# Tuning an antibody Fv against a primase/polymerase protein

The target is a DNA primase/polymerase bifunctional N-terminal domain-containing protein from Actinomycetes.

Target sequence: MPNWVCADGKRPIQVDGSPASSTMPSTWSSFAEVLASNAGDGYGFMLGHGSGIGCHDLDNAFNDAGRLEPWAVDVLAAIESPIFAEVSQSGRGLHVFVHAVEVRGFRRSMPNGGGHEFYSRGRFIRTTGNVWSWF

Starting heavy (HC) and light (LC) chains, each numbered sequentially: VH: DVQLKQSGPGLVQPSQSLSITCTVSGFSLANNVIHWVRQSPGKGLEWLGVIETNDKKYYNAAFISRLTISKDNSKSQVFFKMNSLQANDTGIYYCGRLALVRKKSYWGQGTSVTVSS VL: DIQMTQTTSSLSASLGDRVTISCRASQDLDNLVNWYQQKPDGTVKLLIYYADRLGSGVPSRFSGSGSGTDYSLTISNLEQEDIATYFCQQGYSKQQTFGGGTKLEIK

Predicted complex (target, then binder):
Amino acid sequence: MPNWVCADGKRPIQVDGSPASSTMPSTWSSFAEVLASNAGDGYGFMLGHGSGIGCHDLDNAFNDAGRLEPWAVDVLAAIESPIFAEVSQSGRGLHVFVHAVEVRGFRRSMPNGGGHEFYSRGRFIRTTGNVWSWF
Amino acid sequence: DVQLKQSGPGLVQPSQSLSITCTVSGFSLANNVIHWVRQSPGKGLEWLGVIETNDKKYYNAAFISRLTISKDNSKSQVFFKMNSLQANDTGIYYCGRLALVRKKSYWGQGTSVTVSS
Amino acid sequence: DIQMTQTTSSLSASLGDRVTISCRASQDLDNLVNWYQQKPDGTVKLLIYYADRLGSGVPSRFSGSGSGTDYSLTISNLEQEDIATYFCQQGYSKQQTFGGGTKLEIK
Repeated sequence: MPNWVCADGKRPIQVDGSPASSTMPSTWSSFAEVLASNAGDGYGFMLGHGSGIGCHDLDNAFNDAGRLEPWAVDVLAAIESPIFAEVSQSGRGLHVFVHAVEVRGFRRSMPNGGGHEFYSRGRFIRTTGNVWSWF
Repeated sequence: DVQLKQSGPGLVQPSQSLSITCTVSGFSLANNVIHWVRQSPGKGLEWLGVIETNDKKYYNAAFISRLTISKDNSKSQVFFKMNSLQANDTGIYYCGRLALVRKKSYWGQGTSVTVSS
Repeated sequence: DIQMTQTTSSLSASLGDRVTISCRASQDLDNLVNWYQQKPDGTVKLLIYYADRLGSGVPSRFSGSGSGTDYSLTISNLEQEDIATYFCQQGYSKQQTFGGGTKLEIK
């Protein structure tokens, strides 16, 4: 699946270190190619271009005590077929990847400074690989 | 339709091994976590272990020395093996998709295991 | 291990009654508690997740409550189909534990 990029913080970059774009698939690479690259400090995933993958971005899903916010529990409970979930770079959020057709995304404000977004196209997701699973 | 179907091993002699295969359908094993739980007479339910989507395994500390869980995503199968069974291991063994923040759980039909004394 | 204690192992009630089943944890669980129903045939069903959220397809006469170390399952307007054993379960740690169960019988 040629939807991977390297990342410098939250900036998408190509395997050679030049900028990548969420609207230019020619700047994307396979997972093997980004693993072989020394560019950046991590990796990212580009939603769309036939990937069939969407992402729920739960911002501030964890409070200061490291506990899930009640709204985040409700969002997570409504996701029927997750591919996987990971903790975001800040440690306060979650990325939940799902199978999805390409649709218009949404953004919702949630209690206690939280946010719930969903995208399935035209979006860069900085991945962490910090797998989160609650059985 | 989601199903977890377990093989039924029957009667087991002391010191022998128990092997159970949990075959899943209606969801992807690559994307879902399967737990193992047993129910023994008088003890209720005991969690035994789990294999996660990234193949990491976690076992109940009381069973870690004799329990192995593995899976084959392409066959939609999870494998449970427990060695050195004794009479107090008699019970019903379940596989299940038991998520903490999911609205529904799915359990296998159970595998009745009797360890004769 | 986190211990889950259901002090009532057996409970007898009449049709239409309101019953409450208690579960106490050895530490704060941050509401990471589920309740399960096991019918006499061995079938297990999730009733309540996250202490007070109703599971899919579960009748509204079931409700959960509690926080910290003390959690409860309430069944209002008890029906014949509610004959079962009820278990609490903590998912706060990877090493999950279940309560000992409360067997509910109808008089």

All structures and binding outcomes here are computer predictions, not measurements.

## The target helix and the CDR3 loops

Step 1: What happens when HC V50A is paired with LC R53L?

Result: The variant scores far below the parent sequence, with no reliable pose. HC Val50, in CDR-H2, has no steady contact. LC Arg53, in CDR-L2, forms a salt bridge with Asp74 on a target helix and hydrogen-bonds to the target's Pro70 backbone. Leucine can do neither, a plausible cost.

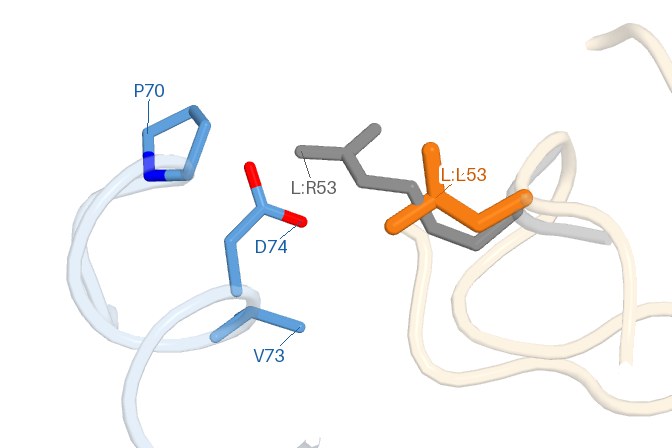
LC R53L overlaid on the parent pose near Pro70, Val73 and Asp74, with the old side chain gray, the new one orange and the target blue. In every panel, a dashed line is a polar contact in that particular model; the text goes by what most predictions agree on, which may be fewer bonds.

Step 2: How do LC L32F and LC R53E fare?

Result: They come out far behind in the prediction, again without a trustworthy pose. LC Leu32, in CDR-L1, has no regular partner. Glutamate at LC 53 would face target Asp74 with a like charge, possibly turning attraction into repulsion.

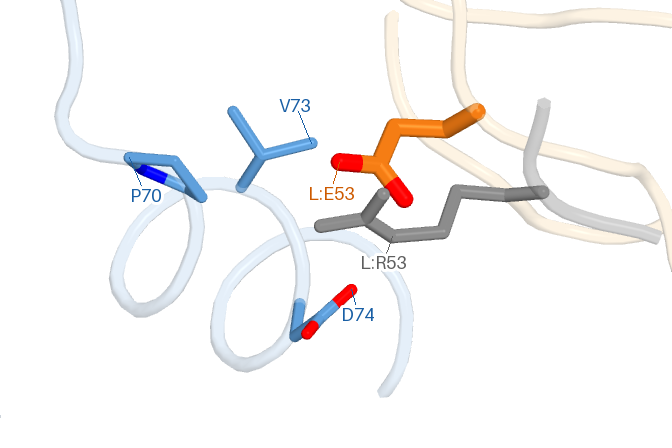
LC R53E beside target Pro70, Val73 and Asp74.

Step 3: What about HC R102Y with LC Q96D?

Result: Binding is predicted to be much weaker, and the placement is uncertain. HC Arg102 in CDR-H3 only brushes target Glu80 and Pro82, while LC Gln96 in CDR-L3 rests on target Phe135. Putting a charge against that ring may be costly.

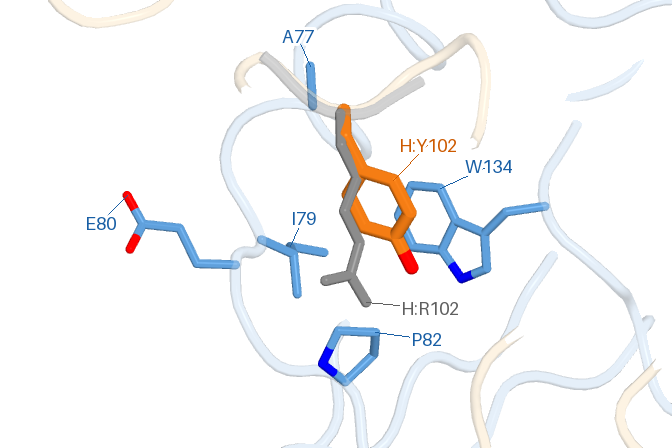
HC R102Y near target Ile79, Glu80 and Pro82.

Step 4: Does HC V101I with LC R53L change the picture?

Result: This pair is far inferior by the score and finds no dependable pose. HC Val101 packs against target Val73 and Trp134, with a backbone hydrogen bond to target Ala77. Isoleucine is a modest change, so suspicion falls on again losing the LC Arg53 salt bridge.

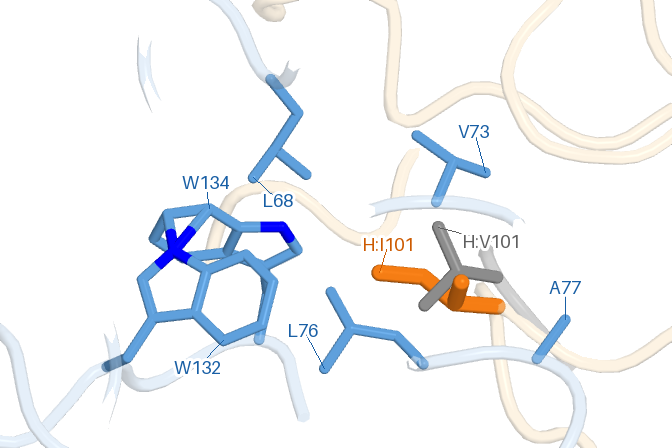
HC V101I near target Val73, Ala77 and Trp134.

## The target's tail and Arg67 loop

Step 5: What comes of HC E52P and LC K94R?

Result: The design scores well below the parent sequence and cannot be placed reliably. HC Glu52 grazes target Ser133 and Phe135, and LC Lys94 lies against that same phenylalanine. Proline might distort CDR-H2, but the contacts leave the cause open.

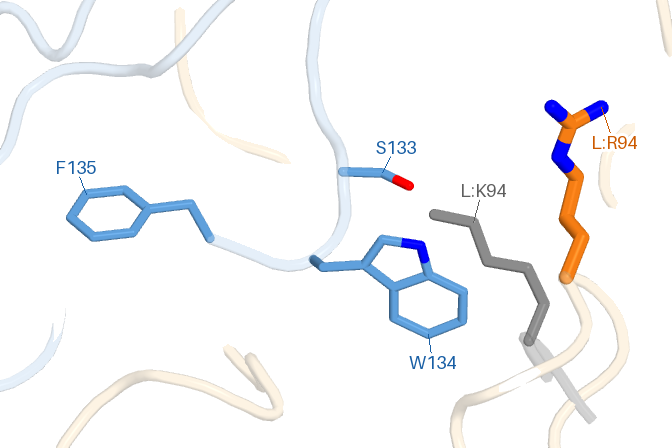
LC K94R beside target Ser133, Trp134 and Phe135.

Step 6: Where do LC L32Y and LC S93R lead?

Result: The variant is predicted to bind much more tightly and becomes the parent sequence. Where leucine had no steady contact, LC Tyr32 packs on target Arg67 and hydrogen-bonds to the target's Leu68 backbone, work suited to a ring with a hydroxyl. LC Ser93 skimmed target Phe135, and its replacement has no lasting partner, making the tyrosine the likelier contributor.

The LC Tyr92 backbone also gains a hydrogen bond to target Arg67. LC Asp30 gives up its packing and salt bridge there, and LC Arg53 loses its bond to target Pro70.

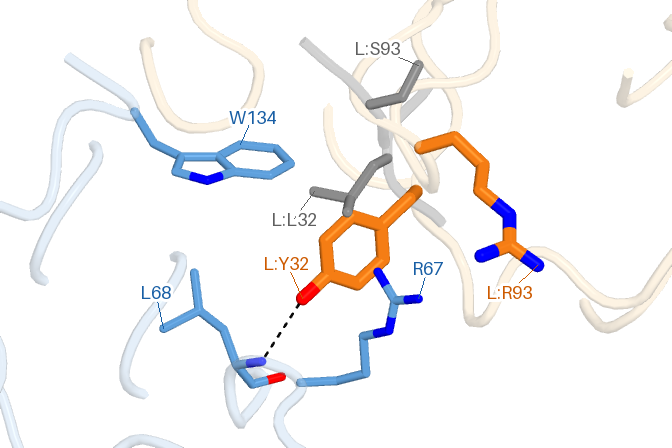
LC L32Y and S93R with target Arg67, Leu68 and Trp134.

Step 7: What do HC N31Y and HC K103Y do together?

Result: They fall far behind in the prediction. HC 31, in CDR-H1, moves from target Ile83 to Phe84, and HC 103 from target Ala77 to Glu80. LC Tyr49 picks up target Val73, but LC Tyr92 loses its backbone bond to target Arg67. The bulky rings may shift the whole binder.

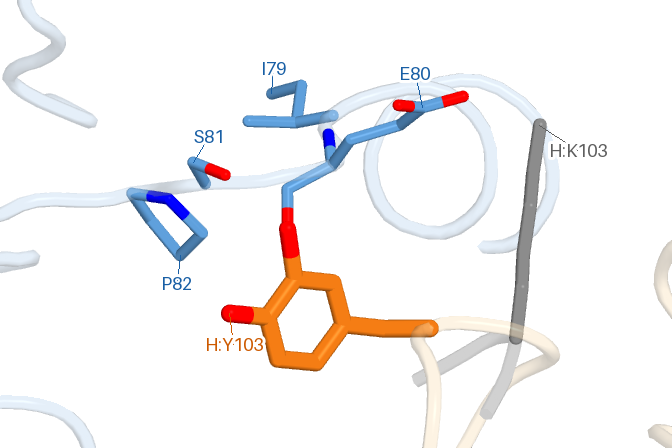
HC K103Y near target Glu80 and Pro82, with the old binder overlaid on the new pose.

Step 8: And HC L100R with LC Y32L?

Result: The pair scores far below the parent sequence, with no credible pose. HC Leu100 packs on target Trp134, a greasy contact that arginine may suit poorly. Restoring leucine at LC 32 also removes the ring on target Arg67 and the hydroxyl available to the target's Leu68 backbone.

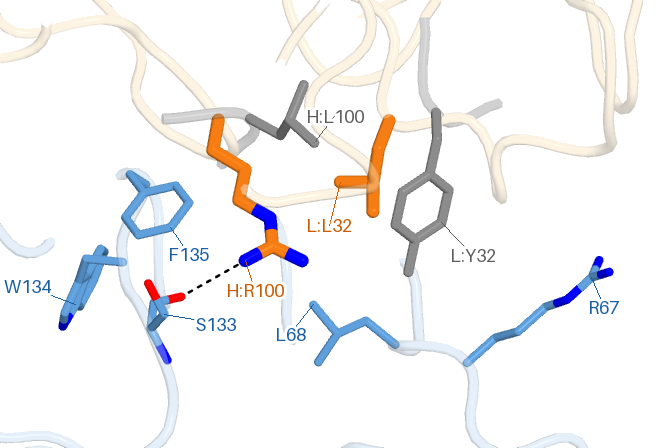
HC L100R and LC Y32L with target Arg67, Leu68 and Trp134.

Step 9: What is the effect of LC D30N and LC K94R?

Result: Much weaker binding is predicted. LC 30 only grazes target Arg67 before and after, and LC 94 trades a faint touch on target Trp134 for one on Phe135. LC Tyr92 loses a hydrogen bond to target Arg67. Removing a nearby negative charge may matter, but these small changes hardly explain the drop.

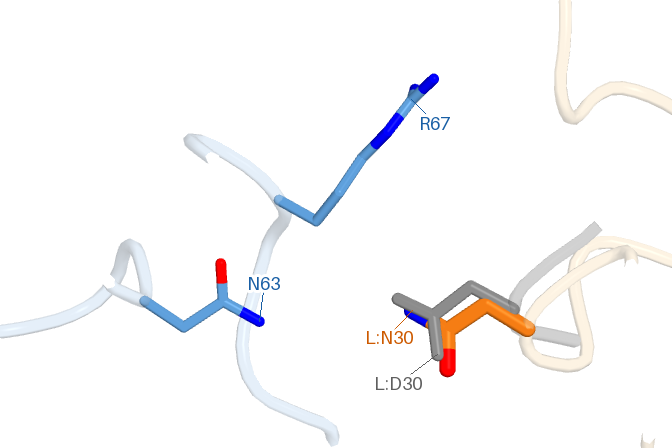
LC D30N near target Asn63 and Arg67.

## The patch around Val73 and Trp134

Step 10: How does HC N31S combine with HC V101F?

Result: The combination scores above the parent sequence and replaces it. HC Ser31 keeps the packing on target Ile83 and adds a hydrogen bond to its backbone. HC Val101 met target Val73 and hydrogen-bonded to target Ala77 through the backbone. Phenylalanine lacks that bond but spans target Leu68, Val73 and Trp134, apparently filling a hydrophobic patch. Either mutation could be responsible.

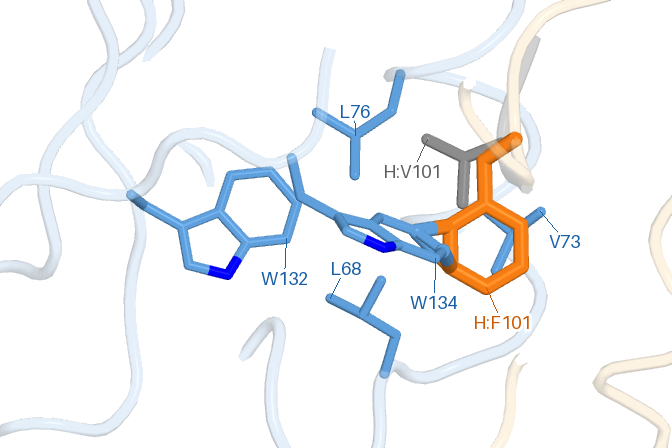
HC V101F among target Leu68, Val73 and Trp134.

Step 11: What follows from HC F101L and LC Y92R?

Result: The variant is far inferior by the score. HC Leu101 keeps target Trp134 but exchanges target Leu68 and Val73 for Leu76. LC Tyr92 packed on and hydrogen-bonded to target Arg67, whereas arginine, perhaps repelled, makes no steady contact. LC Asp30 and LC Arg53 regain their earlier bonds, but the heavy chain loses its bond to target Ile83 and contacts with target Ser133.

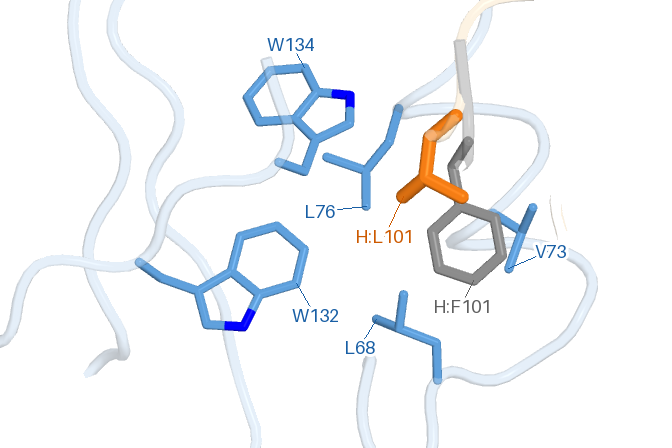
HC F101L near target Leu68, Val73, Leu76 and Trp134.

## The rim of the interface

Step 12: What happens with HC E52M and LC Y49F?

Result: The design comes out far behind in the prediction. HC 52 still packs on target Ser133, framework position LC 49 still packs on target Ala77, and HC Phe101 even gains a backbone bond to that alanine. Both mutations remove polar groups, but the contacts do not account for the loss.

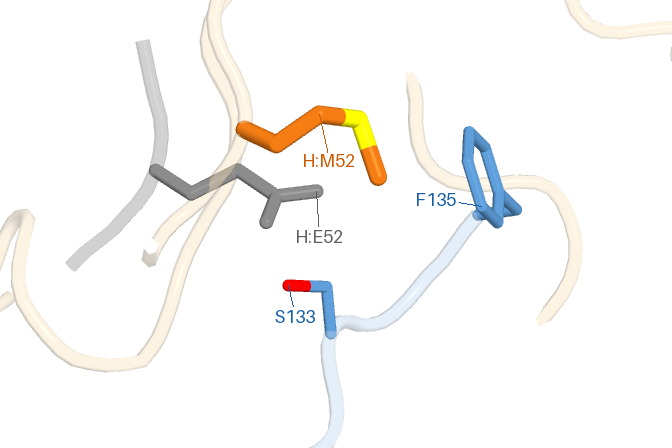
HC E52M beside target Ser133 and Phe135.

Step 13: How do HC T53L and LC Y32D compare?

Result: They score below the parent sequence. HC Thr53 hydrogen-bonds to target Ser133, while leucine merely brushes target Val131. LC Asp32 and LC Asp30 form salt bridges with target Arg67, but the LC Tyr32 contacts and LC Tyr92 backbone bond disappear. So does packing by HC Glu52 and HC Ala99 on the target's tail. Charge pairing seems not to repay these losses.

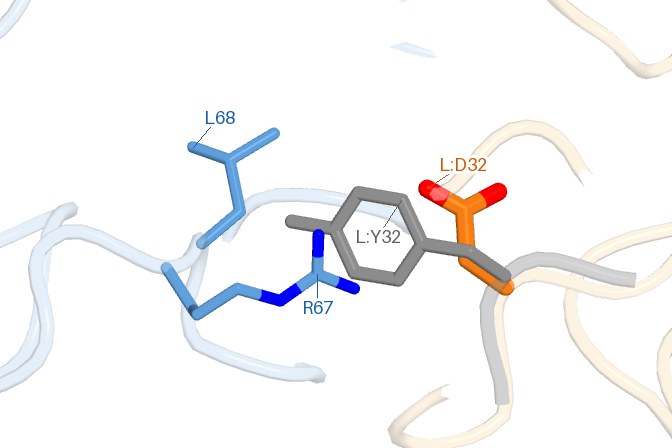
LC Y32D beside target Arg67 and Leu68.

Step 14: What about HC N32Y with LC R93S?

Result: This variant is predicted to bind more tightly and takes over as the parent sequence. HC Asn32 hardly reached target Phe135, but tyrosine packs against both it and target Pro82, probably a good setting for a flat ring. HC Arg102 switches its hydrogen bonding from the target's Glu80 backbone to those of Leu76 and Ile79. LC 93 has no steady contact either way, which points to the tyrosine.

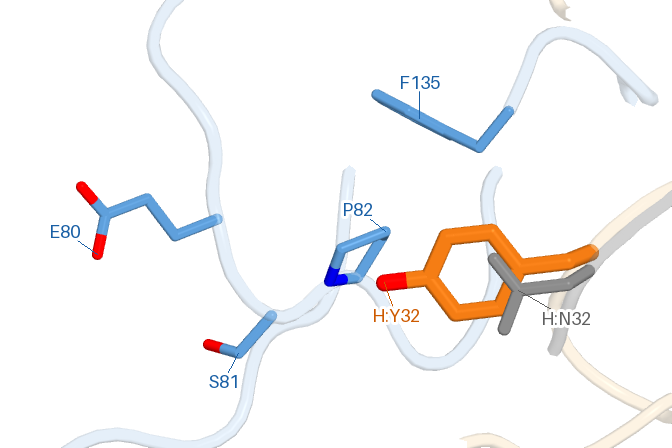
HC N32Y near target Pro82 and Phe135.

Step 15: What do LC Y50V and LC Y92W bring?

Result: They score far below the parent sequence. LC Tyr50 covers target Pro70 and Val73, but valine reaches only the latter. LC Trp92 still packs on target Arg67 yet lacks the backbone bond. New contacts from HC Phe101 to target Trp132, and from LC Arg53 to target Pro70 and Val73, apparently do not compensate.

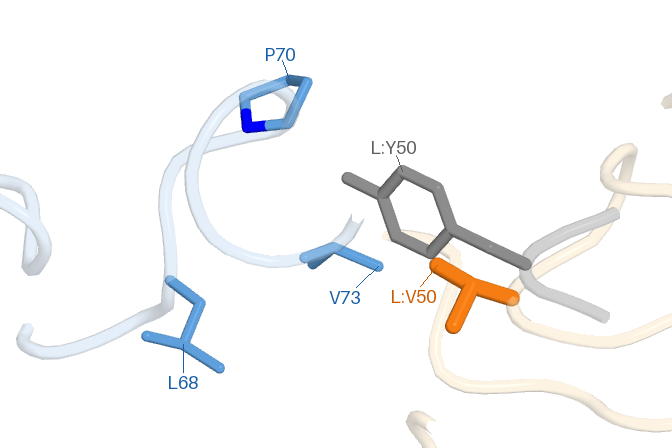
LC Y50V near target Leu68, Pro70 and Val73.

## What this target wants

The best design comes from step 14. It carries HC N31S, N32Y and V101F plus LC L32Y, and scores far above the start with a confidently predicted interface.

Final sequence: VH: DVQLKQSGPGLVQPSQSLSITCTVSGFSLASYVIHWVRQSPGKGLEWLGVIETNDKKYYNAAFISRLTISKDNSKSQVFFKMNSLQANDTGIYYCGRLALFRKKSYWGQGTSVTVSS VL: DIQMTQTTSSLSASLGDRVTISCRASQDLDNYVNWYQQKPDGTVKLLIYYADRLGSGVPSRFSGSGSGTDYSLTISNLEQEDIATYFCQQGYSKQQTFGGGTKLEIK

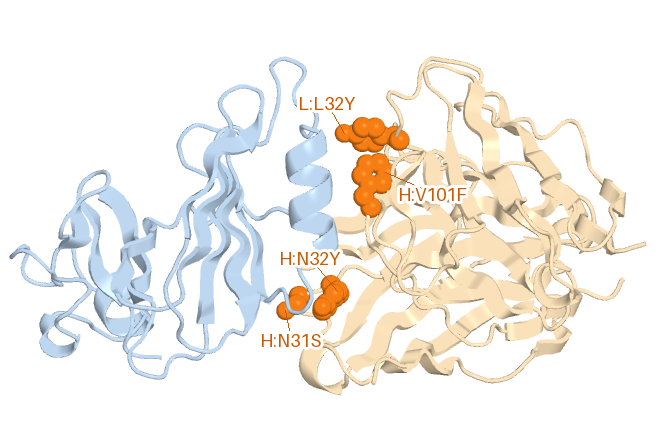
The final complex, with the target pale blue, the binder pale orange and the mutated side chains as orange spheres.

Mutations came in pairs, so individual preferences are inferences. The predictions favor aromatic rings at the main packing sites: HC Phe101 on target Val73 and Trp134, HC Tyr32 on target Pro82 and Phe135, LC Tyr50 on target Pro70 and Val73, and LC Tyr32 and Tyr92 on target Arg67.

Around these, they favor small hydroxyl side chains, with HC Ser31 bonding to the target's Ile83 backbone and HC Thr53 to target Ser133. Arginine suits LC 53, opposite target Asp74, and HC 102, beside the target's Leu76 and Ile79 backbones.

The predictions argue against removing the charge at LC 53, replacing the interface rings with smaller or charged residues, and adding bulk at HC 31 and HC 103 together. Every variant that loses a hydrogen bond between LC Tyr92 and target Arg67 as it reshapes the light-chain contacts in steps 11, 13 and 15 comes out behind, even with new contacts elsewhere.